The target is a GNAT-family acetyltransferase from Rhodocyclales: MSDLRLLLASTDAEHCFAQELTKQNMEQLSKRHWGEWRSDVLSAHYPAWINFLISEGSEPIGYVGVEQKGEALSLHNLQIQDKYRNHGIGEWALREIAHQFPSCKSIEGSVFKDNRAVSFFKRQGFDVIGEDEHCLTIQKRT

The starting binder is a 114-residue nanobody: QVQLQESGGGLVQAGGSLRLSCAASGSPFSMYDRGWYRQAPGKQREFVAISSWSRTYYAGSVKGRFTISRDNAKNTVYLQMNSLEPEDTAVYYCNVPRGFLFYWGQGTQVTVSA

The site includes a helical stretch around the target's Val41 and His45, a strand carrying Glu67 and Lys69, and a largely hydrophobic pocket lined by Met26, Trp37 and Leu42. Numbering is sequential along each chain, rather than by an antibody scheme. All structures and binding changes here are computed predictions, not lab measurements. Each variant is built on the best design so far, called the template.

The nanobody's Asp33, in CDR1, forms a salt bridge with target Lys69. In CDR3, Arg98 pairs with target Asp132 and hydrogen-bonds to Ser110 and Thr137, while Leu101 rests against target Trp34, Phe112 and Cys135. Does a variant with Asp33→His, Arg98→His and Leu101→Tyr outperform the template? No, it is predicted to underperform. Its placement is uncertain, so losing the charge pairs is only a possible explanation.

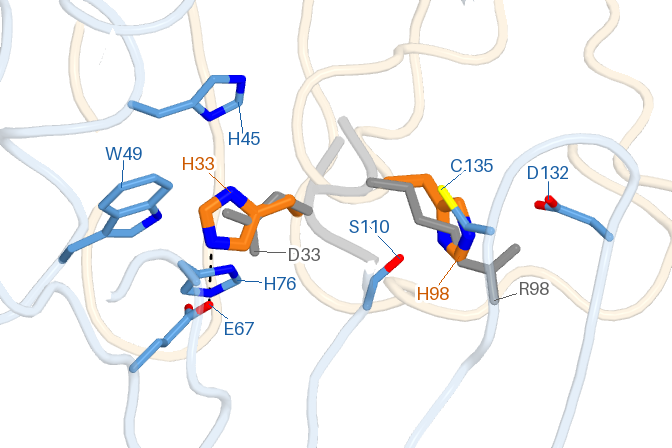
Asp33→His and Arg98→His, with old side chains gray, new ones orange and target residues, including Glu67 and Asp132, blue. Each close-up shows one of several predicted models, with close polar atoms joined by dashes; a bond that most other predictions lack is treated as absent in the text.

In CDR2, Tyr57 lies against target Pro47 and Ala48. In CDR3, Phe100 occupies the pocket and Tyr103 meets target Trp34 and Asp132. Does binding rise after Tyr57→Phe, Phe100→Tyr and Tyr103→Arg? No, predicted binding falls. No reliable arrangement emerges, and the effects of the three replacements cannot be separated.

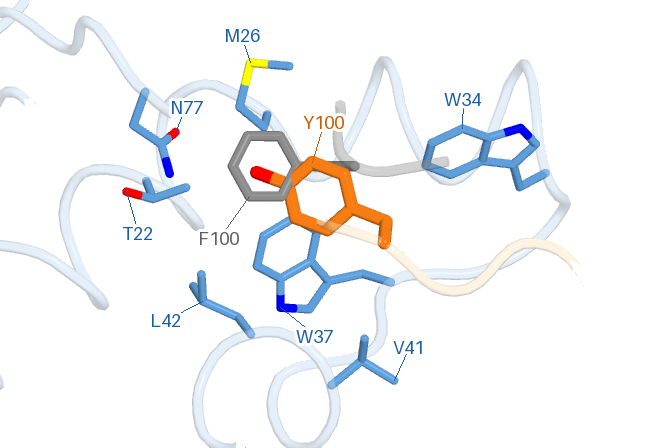
Phe100→Tyr among target Met26, Trp37 and Leu42.

Met31, in CDR1, touches target Glu108 and Thr137 and makes a backbone hydrogen bond with Lys69, while the nanobody's Tyr57 still covers target Pro47 and Ala48. Do Met31→Ser and Tyr57→Asn improve recognition of the target? Yes, modelled recognition improves, and this variant becomes the template. Neither small polar residue holds a steady contact. The nanobody's Ser54 takes over from Ser52 in bonding to target Glu67, and its Asp33 loses the salt bridge, so the benefit may come from the loops settling differently.

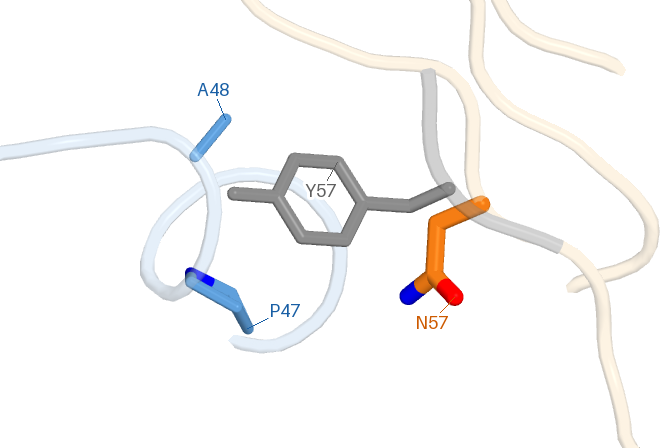
Tyr57→Asn beside target Pro47 and Ala48.

Ser52, in CDR2, now only grazes target Ala48 and Glu67. Does the Ser52→Gly variant beat the template? No, it is predicted to bind less well. Glycine makes no lasting contact, and the neighbouring Ser54 stops resting against target Glu67. Added flexibility may be a cost when nothing else compensates.

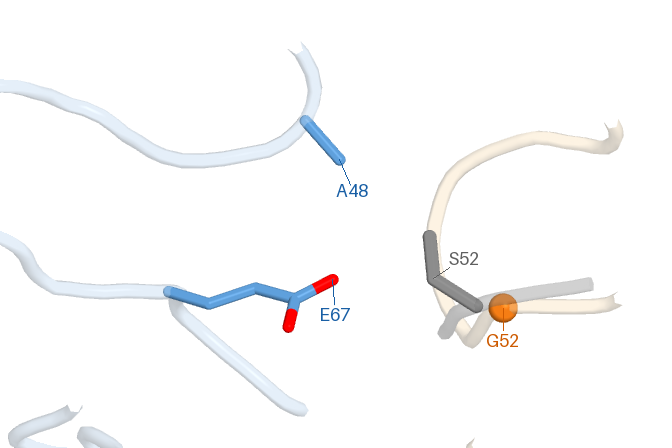
Ser52→Gly near target Ala48 and Glu67.

Trp53, in CDR2, leans on target Lys69, and Gly99, in CDR3, just brushes target Ser110 and Phe112. Does binding rise with Trp53→Phe and Gly99→His? No, computed binding falls. Phenylalanine keeps the Lys69 contact and adds target Gly70, while histidine lies against target Ser110, Val111, Phe112 and Cys135. The nanobody's Arg98 loses its hydrogen bonds to target Ser110 and Thr137, hinting that histidine disturbs its neighbour.

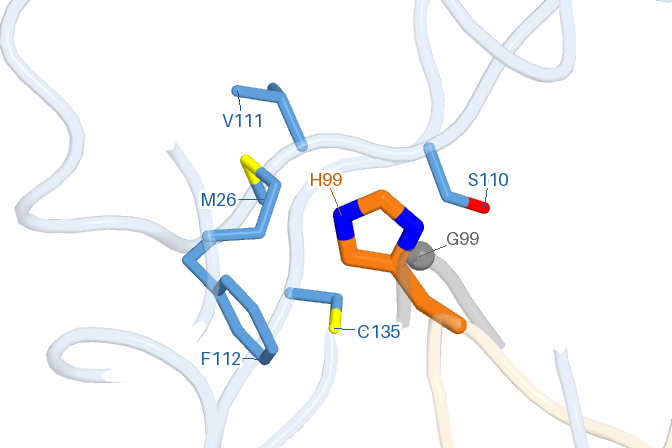
Gly99→His with target Ser110, Val111, Phe112 and Cys135.

Pro97, in CDR3, sits against target His45. In CDR2, Ser52 has only its faint contacts and Trp53 rests on target Lys69. Do Ser52→Gly, Trp53→Phe and Pro97→Leu confer better recognition? Yes, predicted recognition improves greatly, and all three enter the template. Leu97 reaches target Leu42, His45 and Trp49, while Phe53 lies along target Glu67 and Lys69 and makes a backbone hydrogen bond with Glu67, which the nanobody's Ser54 releases. Fuller hydrophobic contact from leucine is an appealing explanation, especially as Ser52→Gly alone is unfavorable, but no variant isolates it.

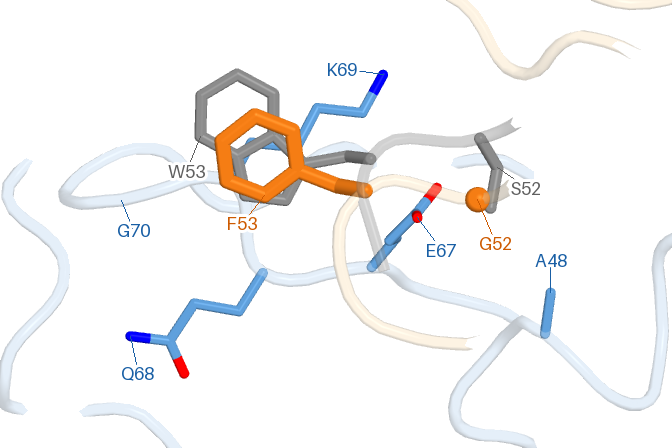
Trp53→Phe and Ser52→Gly near target Ala48, Glu67 and Lys69.

The nanobody's Gly52 skims target Ala48 and Glu67, and its Leu97 nestles among target Leu42, His45 and Trp49. Does a variant with Gly52→Tyr and Leu97→Val outperform the template? No, it is predicted to do far worse. It cannot be placed with confidence. Tyrosine may crowd CDR2, or the shorter valine may fall short of leucine's partners.

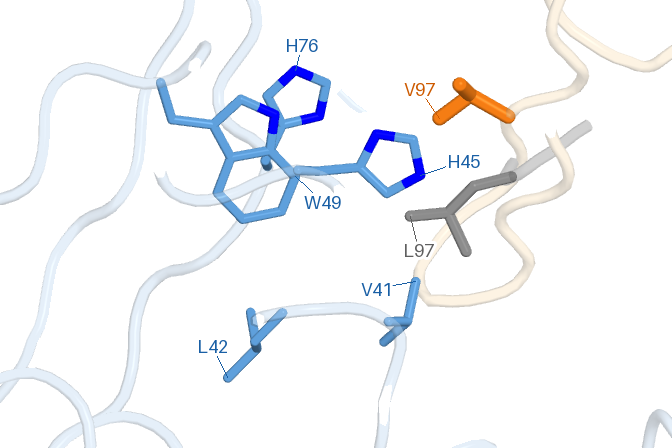
Leu97→Val among target Leu42, His45 and Trp49.

Leu101 touches the target's Trp34, Phe112, His134 and Cys135. Does binding rise after Leu101→Arg? No, it is expected to fall. Arginine keeps the Trp34 contact and forms a salt bridge with target Asp132, but gives up the others, and the nanobody's Tyr103 leaves target Trp34. A charge pair apparently does not repay the disruption of this mostly nonpolar patch.

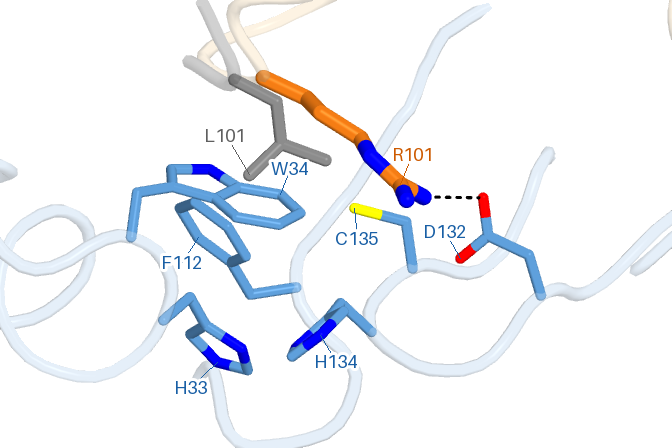
Leu101→Arg with target Trp34, Phe112, Asp132 and Cys135.

Phe53 lies along target Glu67 and Lys69, while its CDR2 neighbour Ser54 scarcely reaches Glu67. Do Phe53→Ile and Ser54→Asp improve recognition? No, modelled recognition worsens sharply. There is no dependable structure to inspect, though an aspartate near the target's glutamate could be repelled, and losing the aromatic ring could also matter.

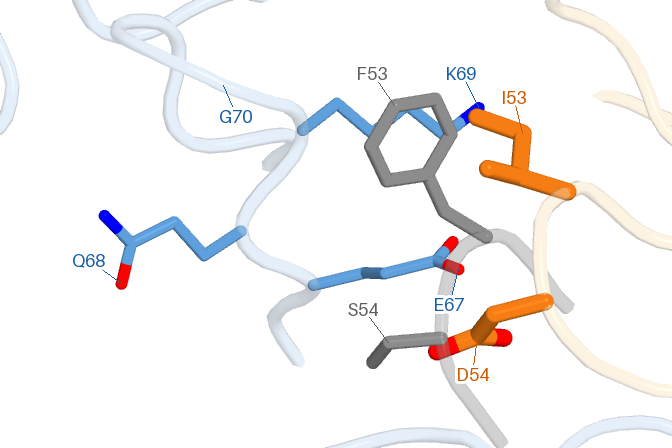
Phe53→Ile and Ser54→Asp beside target Glu67, Gln68 and Lys69.

The nanobody's Asp33 now hydrogen-bonds to target His45 and Trp49, despite the like charge of Glu67 nearby. Its Phe53 covers target Glu67 and Lys69, and its Arg98 pairs with target Asp132. Does the variant with Asp33→Thr, Phe53→Leu and Arg98→Pro surpass the template? No, it is predicted to fall far behind. Threonine bonds to target Trp49 and Glu67, and leucine retains the strand contacts, but the His45 hydrogen bond is gone. Proline touches target Ser110 and cannot form a salt bridge. Those polar losses, or a stiffened CDR3, may be responsible.

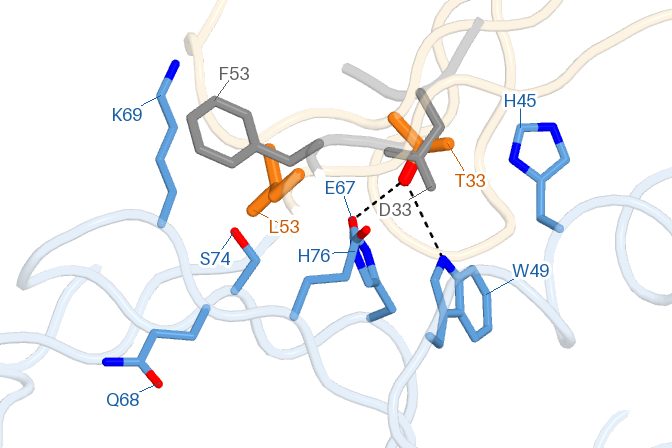
Asp33→Thr and Phe53→Leu with target His45, Trp49, Glu67 and Lys69.

In the pocket, Phe100 contacts target Thr22, Met26, Trp37, Leu42, Asn77 and Phe112. Does binding rise after Phe100→Trp? Yes, predicted binding rises, and the replacement joins the template. Tryptophan keeps these partners except Asn77, adds target Trp34, and makes backbone hydrogen bonds with Trp34 and Ser110. The nanobody's Arg98 also gains a backbone bond with target Ser110. The larger ring probably fills the pocket better and helps seat CDR3 against the adjoining strand.

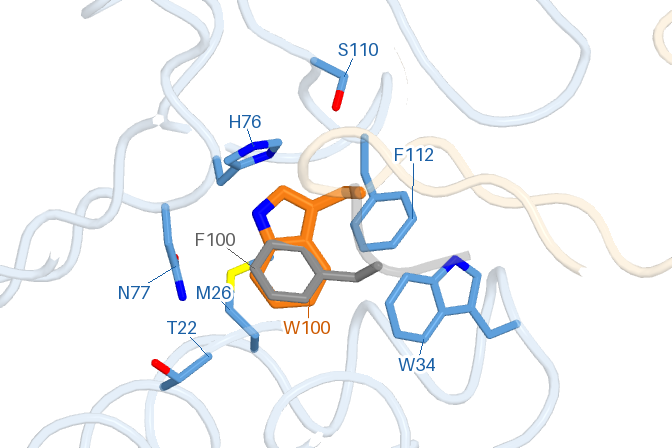
Phe100→Trp among target Thr22, Met26, Trp34 and Phe112.

Trp100 now occupies that pocket, the nanobody's Leu101 makes a backbone bond with target Ser110, and its Asp33 bonds to target His45 and Trp49. Do Asp33→Ser, Trp100→Phe and Leu101→Arg confer better recognition? No, computed recognition is much worse. Serine touches target His45 without either hydrogen bond, and positions 100 and 101 of the nanobody lose their bonds to target Ser110. These losses seem to outweigh arginine's salt bridge with target Asp132.

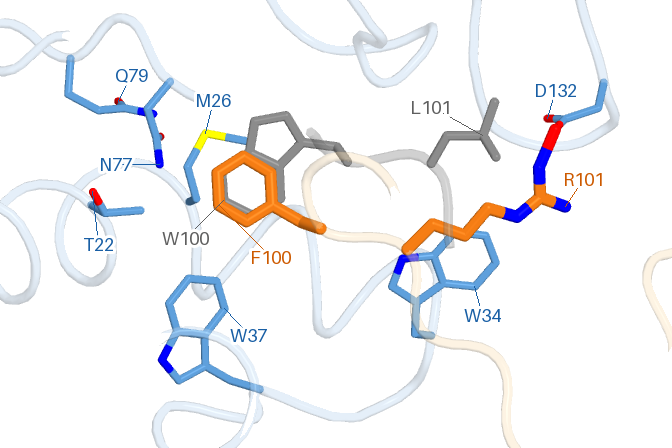
Trp100→Phe and Leu101→Arg with target Met26, Trp34, Trp37 and Asp132.

Leu101's main contact in this template is that backbone bond with target Ser110. Does Leu101→Arg alone outperform the template? No, it is predicted to underperform badly. Arginine settles on target Trp34, and the nanobody loses backbone bonds at positions 98, 99 and 101. As before, the long charged side chain appears to unsettle the surrounding CDR3 contacts.

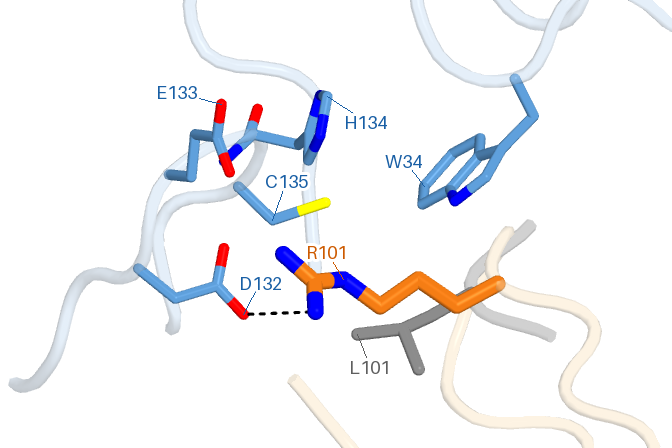
Leu101→Arg near target Trp34, Asp132 and Cys135, with the old binder laid onto the new pose.

Gly99 makes a backbone hydrogen bond with target His76. Does binding rise after Gly99→His? No, modelled binding falls steeply. Histidine keeps the bond and adds contacts along the target's Ser74 to His76 and Glu108 to Ser110, while the nanobody's Arg98 loses its bond to target Thr137. The contacts alone do not explain so large a drop, but fitting a bulky side chain here may strain the loop.

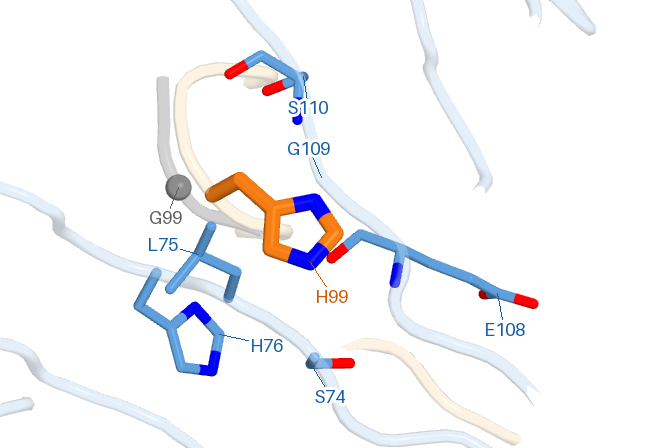
Gly99→His beside target Ser74, His76, Glu108 and Ser110.

The nanobody's Asp33 bonds to target His45 and Trp49, and its Gly99 to target His76. Do Asp33→Ser and Gly99→His together improve recognition? No, predicted recognition worsens greatly. Serine merely touches target His45, and histidine lies against target Ser110, Val111, Phe112 and Cys135 without the His76 bond. The nanobody's Arg98 loses its backbone bond with target Ser110, again suggesting that histidine shifts CDR3.

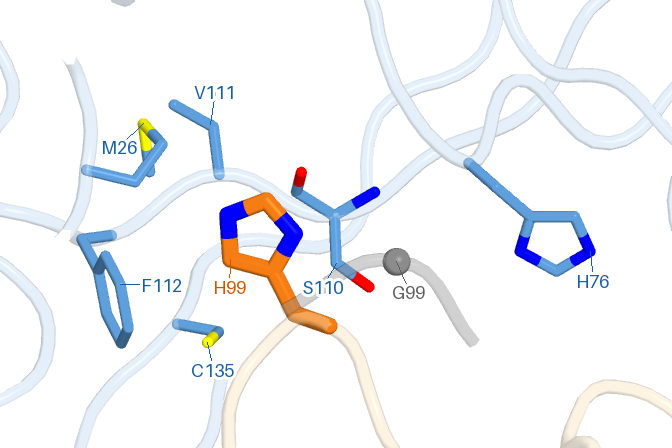
Gly99→His with target His76, Ser110, Phe112 and Cys135.

The best design, predicted to bind far better than the start, carries Met31→Ser, Ser52→Gly, Trp53→Phe, Tyr57→Asn, Pro97→Leu and Phe100→Trp: QVQLQESGGGLVQAGGSLRLSCAASGSPFSSYDRGWYRQAPGKQREFVAISGFSRTNYAGSVKGRFTISRDNAKNTVYLQMNSLEPEDTAVYYCNVLRGWLFYWGQGTQVTVSA

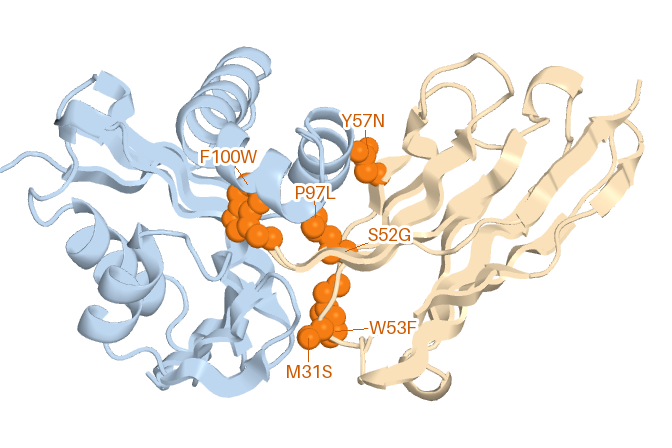
The whole final complex, with the target pale blue, the nanobody pale orange and side chains that differ from the start as orange spheres.

The predictions favor an interface centred on CDR3. A large aromatic residue, Trp100, fills the target's pocket, and the aliphatic Leu97 meets target His45 and Trp49. Nanobody residues 98 to 101 make backbone bonds with target Trp34, His76 and Ser110, while the positive Arg98 pairs with target Glu108. Outside CDR3, the polar Asp33 bonds to target His45 and Trp49, and the aromatic Phe53 covers target Glu67 and Lys69. Framework aromatics rest on target Val41 and Ala44, and framework Arg45 pairs with target Glu36 and Asp40. Small residues at nanobody positions 31, 52 and 57 are favored only as parts of combinations, as are Phe53 and Leu97.

The predictions argue most clearly against histidine in place of the nanobody's Gly99 and arginine in place of its Leu101, even when they add contacts. Variants that remove Asp33 or Arg98, or put bulk at 52 or an acid at 54, also fare worse, though always alongside other replacements. Extra size is favored in the pocket, where it leaves the loop's backbone bonds in place.